# Reading a nanobody interface with a Phd/YefM family antitoxin

The target is annotated as a Phd/YefM family antitoxin from a type II toxin-antitoxin system, and the sequence used may be a single domain of it. The site spans several strands and neighboring loops and helices, mixing hydrophobic side chains with charged ones.

Target sequence: MKITQTRVKQYNSTYKTVISVDGIPICITRSNKRASDIVSYLSGYEVEINDGKLKKQLDKIRVGK

The binder is a 118-residue nanobody (VHH) that starts from this sequence: QVQLVQSGGGLVQAGGSLRLSCAASVRLSDILDMGWYRQAPGKQRELVADIYLFGGTDYADSGKGRFTISRDNAKNTVYLQMNRLKPEDTAVYYCHALPISNMEEYAWGQGTQVTVSS

None of these binders has been made or assayed, so every structure and binding effect here is a prediction. Residues are numbered sequentially along each chain, without an antibody numbering scheme.

At the start, the binder's CDR1 and CDR3 loops lie against the target's strands, its CDR2 reaches across to a helix, and its framework residues Tyr37, Arg45 and Trp108 pack against target Tyr11. Each candidate carries one or two substitutions in the binder and is compared with the parent sequence, meaning the best design up to that point.

## 1. Asp33→Glu in CDR1

Does Asp33→Glu help or harm binding?

It is predicted to harm it. Binder Asp33 forms a salt bridge with target Lys16 and packs against target Ile28. Glutamate keeps the bridge but leaves Ile28, while binder Tyr52 stops packing on Lys16 and binder Phe54 loses target Leu54. The charge is the same, so the extra methylene probably spoils the local fit. The parent sequence stays.

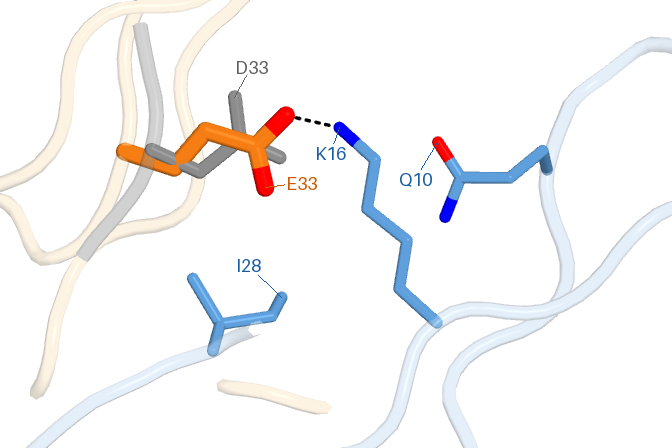
Asp33→Glu near target Gln10, Lys16 and Ile28, with the old side chain in gray, the new one in orange and target residues in blue. Each close-up shows one of several predicted models, with close polar atoms joined by dashes; the text goes by what most predictions agree on, which may be fewer bonds.

## 2. Asp33→Pro in CDR1 and Leu98→Tyr in CDR3

Can a candidate with Asp33→Pro and Leu98→Tyr out-bind the parent sequence?

No, it is predicted to fall far short. In the parent, Asp33 pairs with target Lys16 and Leu98 packs on target Val8. The candidate cannot be placed on the target with confidence, so its contacts are unknown. Proline removes a charge and restricts the backbone, while tyrosine adds bulk. Either could be responsible, and neither is kept.

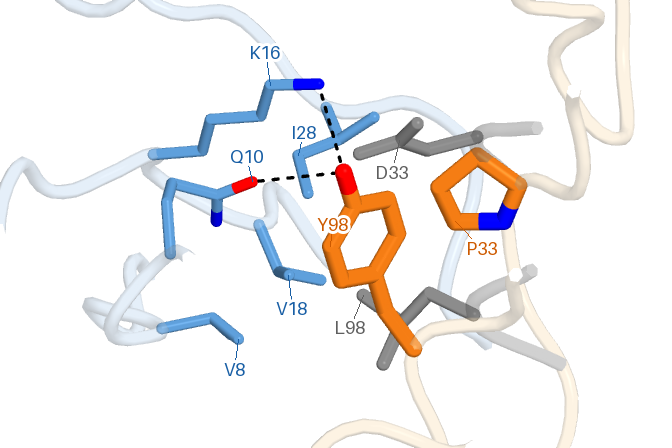
Asp33→Pro and Leu98→Tyr, with target Val8, Gln10, Lys16, Val18 and Ile28.

## 3. Tyr106→Val in CDR3

How does Tyr106→Val rate as a change to binding?

Harmful, by the prediction. Binder Tyr106 hydrogen-bonds to target Gln10 and packs against it, whereas the shorter, nonpolar valine makes no lasting contact. Binder Leu47 picks up target Arg30, but Tyr52 loses its packing on target Lys16 and Phe54 loses target Leu54. The cost may lie in these CDR2 changes as well as at the substituted position. The candidate is dropped.

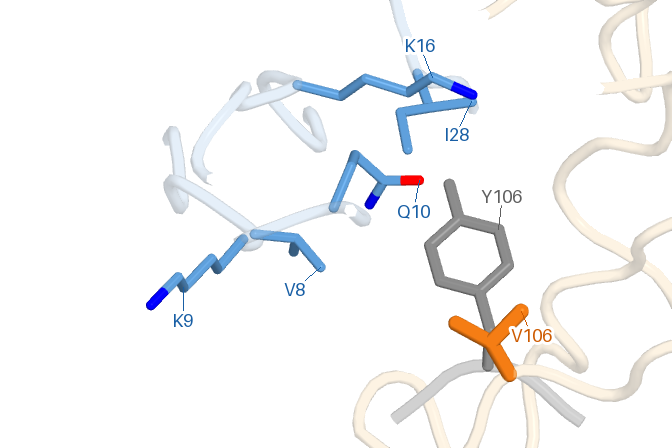
Tyr106→Val beside target Val8, Lys9 and Gln10.

## 4. Leu32→Ile in CDR1 and Phe54→Leu in CDR2

Do Leu32→Ile and Phe54→Leu give the target a stronger partner than the parent sequence?

Yes, the modelled partner is stronger. Binder Ile32 keeps leucine's packing on target Pro25, Cys27 and Ile28 but gives up Val18. The binder's new Leu54 retains phenylalanine's contacts with target Ile26, Leu54 and Gln57, and adds Cys27. A flexible aliphatic side chain may settle between strand and helix more easily than a flat ring, though this pair cannot show which substitution matters. Both enter the parent sequence.

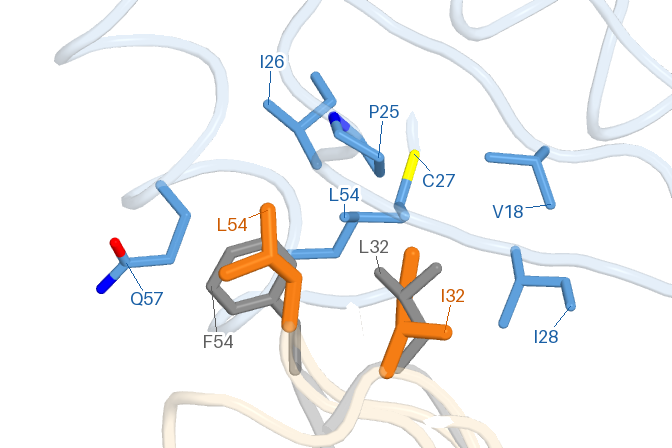
Leu32→Ile and Phe54→Leu among target Val18, Pro25, Ile26, Cys27, Ile28, Leu54 and Gln57.

## 5. Tyr106→Arg in CDR3

What is the binding consequence of Tyr106→Arg?

Greatly reduced binding is predicted. Arginine still hydrogen-bonds to target Gln10 but does not pack against it as the ring does. Binder Ile32 regains target Val18, while Leu98 leaves target Val8 and Asp50 loses a salt bridge it makes with target Arg30 in the parent. A positive charge may be unwelcome near target Lys9 and Lys16. The parent sequence keeps its tyrosine.

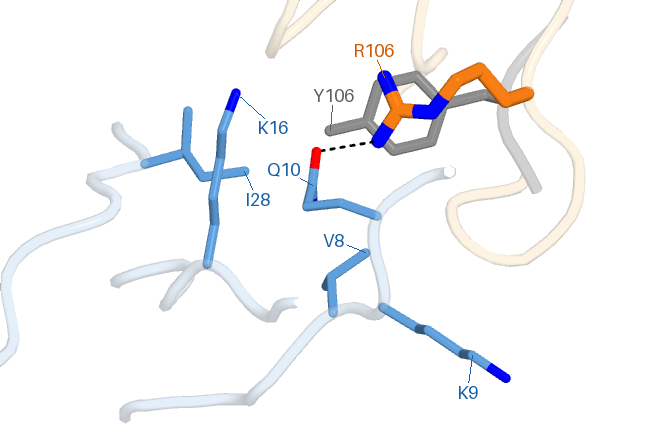
Tyr106→Arg with target Lys9, Gln10 and Lys16.

## 6. Gly55→Glu and Asp58→Pro in CDR2

What do Gly55→Glu and Asp58→Pro do to affinity for the target?

Together they lower predicted affinity sharply. Binder Gly55 has no steady contact; glutamate there packs on target Lys53 and Leu54 but brings its negative charge close to target Asp51. Pro58 still packs on target Arg30 but cannot form aspartate's salt bridge. Binder Asp50 also loses its bridge to Arg30, and Tyr52 its hydrogen bond to target Lys16. Charge repulsion and lost ion pairs are both plausible causes, and both substitutions are discarded.

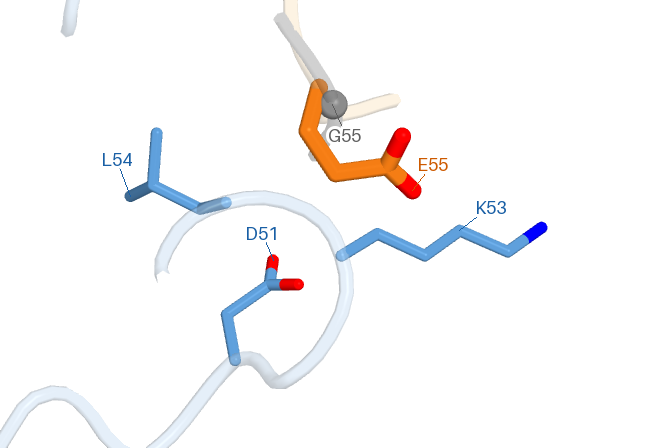
Gly55→Glu beside target Asp51, Lys53 and Leu54.

## 7. Tyr52→Glu in CDR2

Does Tyr52→Glu help or harm binding?

It is predicted to help. Tyrosine hydrogen-bonds to target Lys16 and packs on both Lys16 and Ile28, while glutamate packs on target Cys27 instead. Around it, binder Ile32 trades target Pro25 for Val18, Leu47 gains target Arg30 and Leu53 gains target Ile26. Binder Asp50 loses its bridge to Arg30, and Leu98 leaves target Val8.

Glu52 forms no salt bridge of its own. Removing the ring may let CDR2 sit closer, and a negative charge may suit the neighborhood of target Lys16 and Arg30. Glu52 joins the parent sequence.

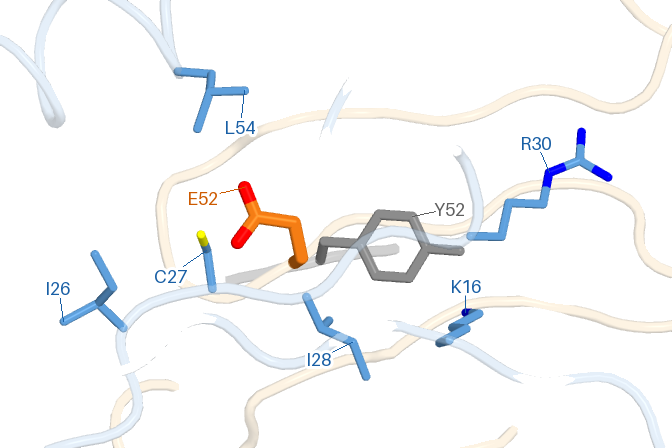
Tyr52→Glu among target Lys16, Ile26, Cys27, Ile28 and Arg30.

## 8. Asp33→Glu in CDR1

With Glu52 in place, can Asp33→Glu out-bind the parent sequence?

No, it falls short in the prediction. This time glutamate keeps both the salt bridge to target Lys16 and the packing on target Ile28, and also packs on Lys16. However, binder Ile32 leaves target Val18, Asp58 stops packing on target Arg30, and Tyr106 gives up packing on target Gln10 while gaining a hydrogen bond to Lys16. In both backgrounds, the longer acid seems to keep its ion pair at the expense of other contacts. Asp33 remains.

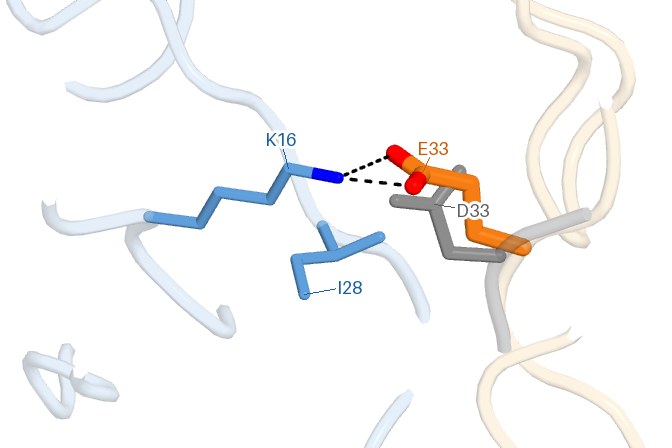
Asp33→Glu against target Lys16 and Ile28.

## 9. Gly55→Met in CDR2

How does Gly55→Met rate as a change to binding?

Very harmful, according to the model. Glycine only grazes target Asp51 and Lys53. Methionine packs on target Cys27 and Leu54, but the whole binder shifts. Its Ile32 and Glu52 lose Cys27 and its Leu47 loses target Arg30, while Glu52, Leu98 and Ile100 pick up target Ile28, Val8 and Pro25, respectively. The original pose probably has no room for this side chain, even though it is uncharged. Glycine stays.

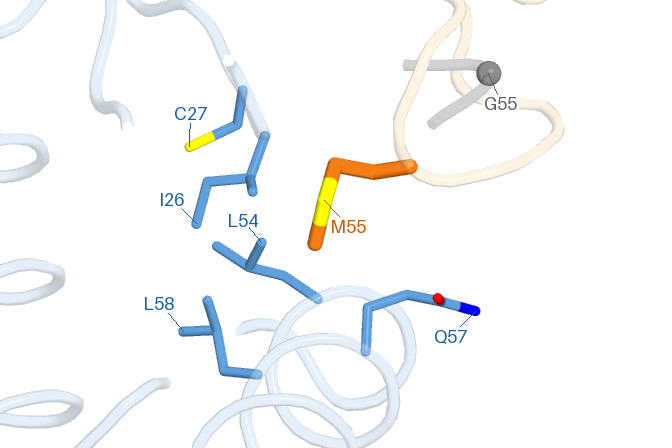
Gly55→Met near target Ile26, Cys27 and Leu54, with the old binder laid onto the new pose.

## 10. Leu54→Val in CDR2 and Tyr106→Phe in CDR3

Do Leu54→Val and Tyr106→Phe give the target a stronger partner?

No, a much weaker one is predicted. In the parent sequence, binder Leu54 packs on target Ile26, Cys27, Leu54, Gln57 and Leu58; valine reaches only Gln57. Phe106 packs on target Gln10 but lacks the hydroxyl for a hydrogen bond. Binder Thr57 also loses the backbone hydrogen bonds that the parent makes to target Arg34 and Asp51, and gains elsewhere, including the Asp50 bridge to target Arg30, do not compensate. An underfilled hydrophobic patch is a plausible cause, but the substitutions are not separated here. Neither is retained.

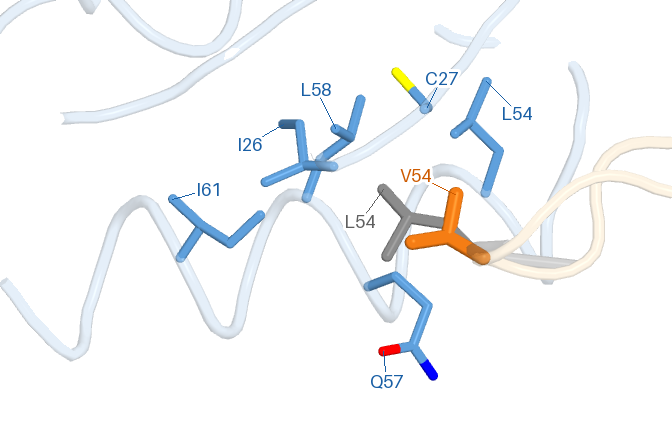
Leu54→Val facing target Ile26, Cys27, Leu54, Gln57, Leu58 and Ile61.

## 11. Leu54→Phe in CDR2

What is the binding consequence of Leu54→Phe?

Predicted binding is greatly reduced. The ring keeps most of leucine's partners but misses target Leu58. Binder Thr57 loses its backbone hydrogen bonds to target Arg34 and Asp51, and Ile32 trades target Cys27 for Pro25. New packing of binder Tyr37 on target Gln10 and Leu98 on target Val8 does not make up the loss. The ring may hold CDR2 away from the target. This single reversal suggests that leucine contributed to the gain in candidate 4, and it stays.

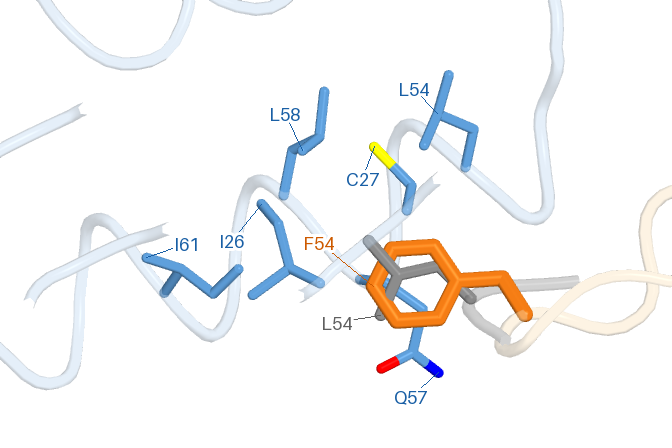
Leu54→Phe with target Ile26, Cys27, Leu54, Gln57 and Leu58.

## 12. Gly55→Tyr in CDR2

What does Gly55→Tyr do to affinity for the target?

It lowers computed affinity by a wide margin. Where glycine barely makes contact, tyrosine hydrogen-bonds to target Arg34 and packs on Arg34 and Leu54. The pose shifts, however: binder Leu53 leaves target Ile26, binder Leu54 leaves target Leu58, and Thr57 loses its backbone bond to Arg34. Contacts gained elsewhere do not rescue it. As with methionine, the side chain appears to win its own contacts by displacing the loop. The parent sequence is unchanged.

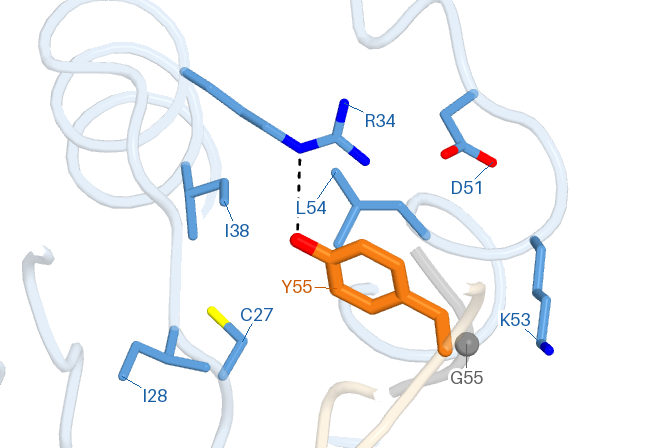
Gly55→Tyr among target Arg34, Asp51, Lys53 and Leu54.

## 13. Tyr106→Thr in CDR3

Does Tyr106→Thr help or harm binding?

Neither, really, as predicted binding is about the same. Threonine gives up tyrosine's hydrogen bond and packing with target Gln10 and makes no steady contact in their place. The rest of the interface holds, which suggests that Gln10 contributes little in this background. The tie leaves the parent sequence as it is.

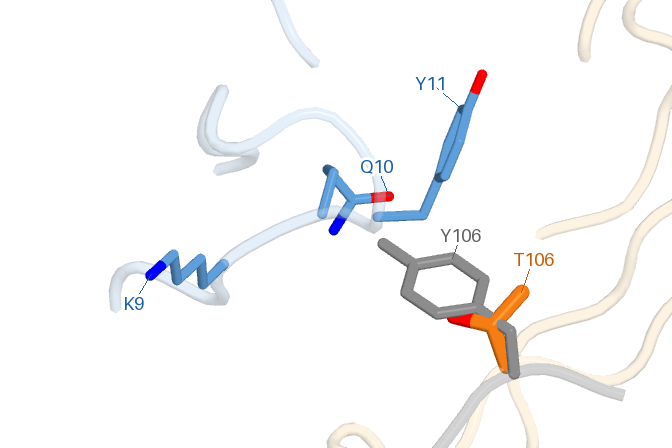
Tyr106→Thr near target Lys9, Gln10 and Tyr11.

## 14. Tyr106→Val in CDR3

Can Tyr106→Val out-bind the current parent sequence?

Yes, it is predicted to. Like threonine, valine lets go of target Gln10 and has no lasting target contact. The only other change is that binder Ile32 moves from target Val18 to Pro25, so the contacts do not explain the gain. The same substitution was harmful in candidate 3, before positions 32, 52 and 54 changed, which shows how much an effect can depend on its background. Val106 is carried forward.

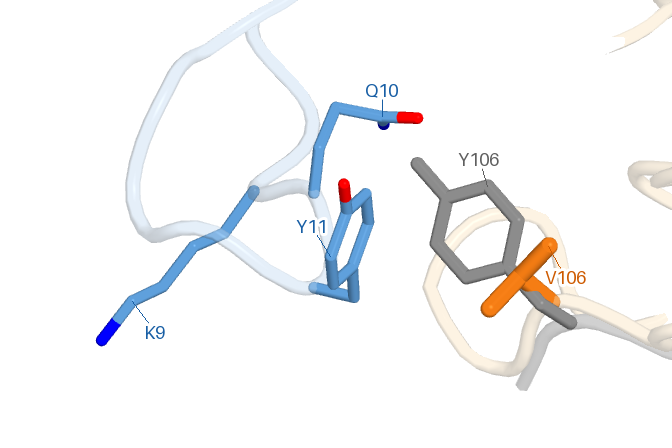
Tyr106→Val near target Lys9, Gln10 and Tyr11.

## 15. Ile100→Leu in CDR3

How does Ile100→Leu rate as a change to binding?

Neutral, by the prediction. Isoleucine only brushes target Pro25, and leucine packs against it. Meanwhile binder Ile32 moves from Pro25 to target Val18. The two positions may simply be sharing out the same hydrophobic surface differently. Ile100 is retained.

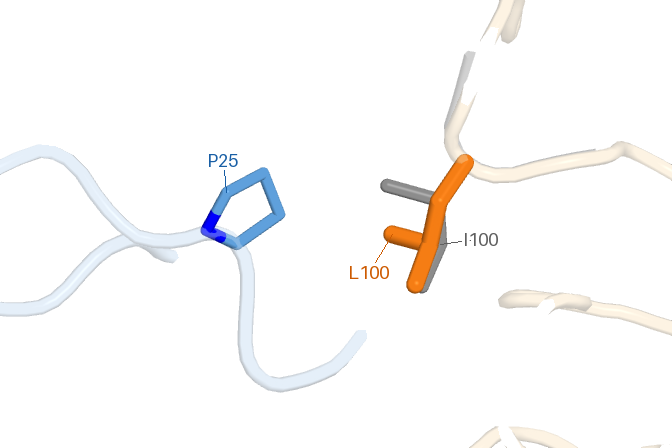
Ile100→Leu beside target Pro25.

## 16. Leu53→Asp in CDR2

Does Leu53→Asp give the target a stronger partner?

No, the predicted partner is far weaker. Binder Leu53 packs on target Ile26, and aspartate makes no steady contact. Nothing else changes, so the penalty probably comes from uncovering a hydrophobic surface and placing an unpaired charge beside it. Leucine stays.

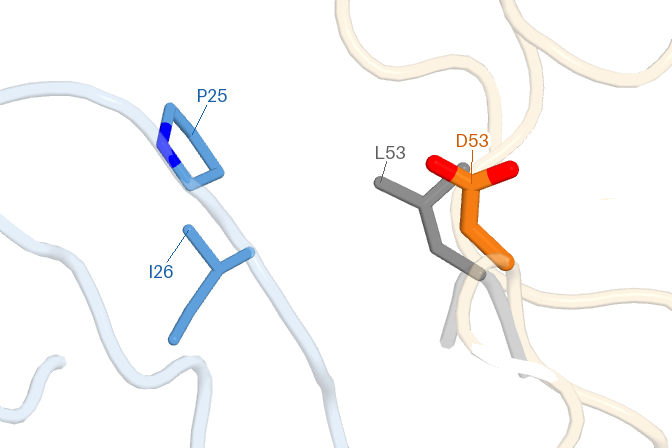
Leu53→Asp near target Pro25 and Ile26.

## 17. Thr57→Ser in CDR2

What is the binding consequence of Thr57→Ser?

Reduced binding is expected. Serine preserves threonine's backbone hydrogen bonds to target Arg34 and Asp51, while binder Glu52 gains target Ile28 and Ile32 loses target Pro25. These small changes do not clearly account for the result. Threonine's branched side chain may help hold the backbone in its bonding position, and the parent sequence keeps it.

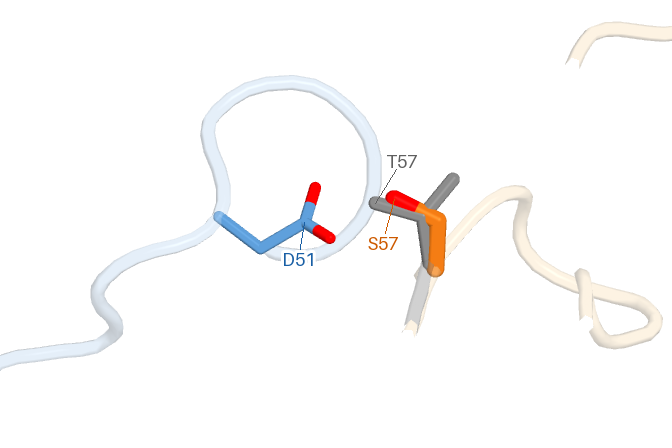
Thr57→Ser beside target Asp51.

## 18. Leu54→Phe in CDR2

With Val106 in place, what does Leu54→Phe do to affinity?

It lowers predicted affinity steeply. Phenylalanine packs on target Ile26 and Gln57 but loses leucine's contacts with target Cys27, Leu54 and Leu58. Binder Thr57 again loses its backbone hydrogen bonds to target Arg34 and Asp51, and the packing gained by Leu98 on target Val8 and Ile100 on target Pro25 does not compensate. The recurring loss suggests that the fit at position 54 helps seat the neighboring backbone. Leucine is kept.

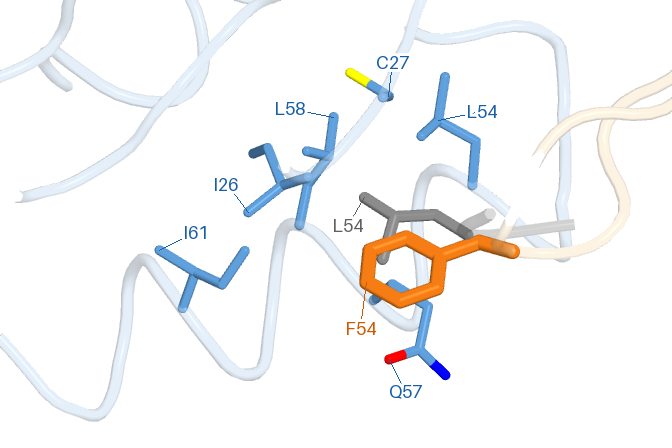
Leu54→Phe facing target Ile26, Cys27, Leu54, Gln57 and Leu58.

## The resulting design

The best design is candidate 14, which carries Leu32→Ile, Tyr52→Glu, Phe54→Leu and Tyr106→Val. It is predicted to bind far better than the starting nanobody, and its interface is modelled with confidence.

Final sequence: QVQLVQSGGGLVQAGGSLRLSCAASVRLSDIIDMGWYRQAPGKQRELVADIELLGGTDYADSGKGRFTISRDNAKNTVYLQMNRLKPEDTAVYYCHALPISNMEEVAWGQGTQVTVSS

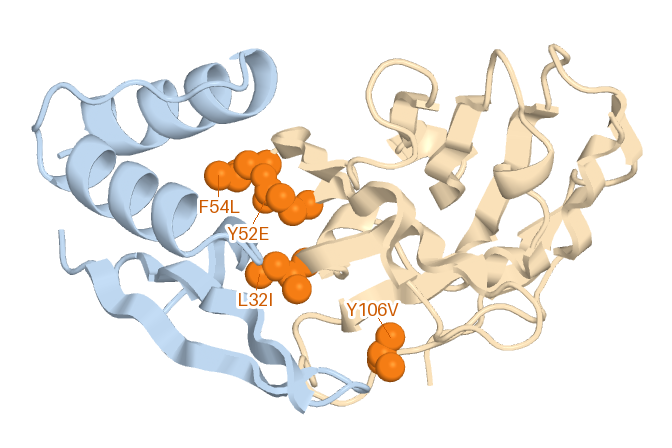
The whole final complex, with the target in pale blue, the binder in pale orange and the side chains that differ from the start as orange spheres.

## What this target wants from a binder

The predictions favor a closely fitted CDR2. Leucine at binder position 54 spans target Ile26 and Cys27 on the strand and Leu54, Gln57 and Leu58 on the helix, and binder Leu53 adds hydrophobic cover over Ile26. Position 55 does best as glycine, position 52 as glutamate rather than tyrosine, and position 57 as threonine, with its backbone bonded to target Arg34 and Asp51.

Around this loop, the favored design sets acids against the target's basic residues: binder Asp33 and Asp50 pair with Lys16, and Asp58 with Arg30. Binder Ile32 and Met103 cover the hydrophobic strand surface around target Pro25, Leu47 packs on target Arg30, and Tyr37, Arg45 and Trp108 meet target Tyr11. Several of these positions are never varied alone, so their individual worth is unknown. Once CDR2 is well fitted, position 106 need not touch the target, and valine is preferred there.

The predictions argue against a longer acid at binder position 33, aspartate at 53, phenylalanine at 54, bulky side chains at 55 and arginine at 106. Valine at 54 and proline at 33 or 58 are also suspect, though each appears only alongside another substitution. Above all, they disfavor new contacts that cost CDR2 its fit against the target's strand and helix.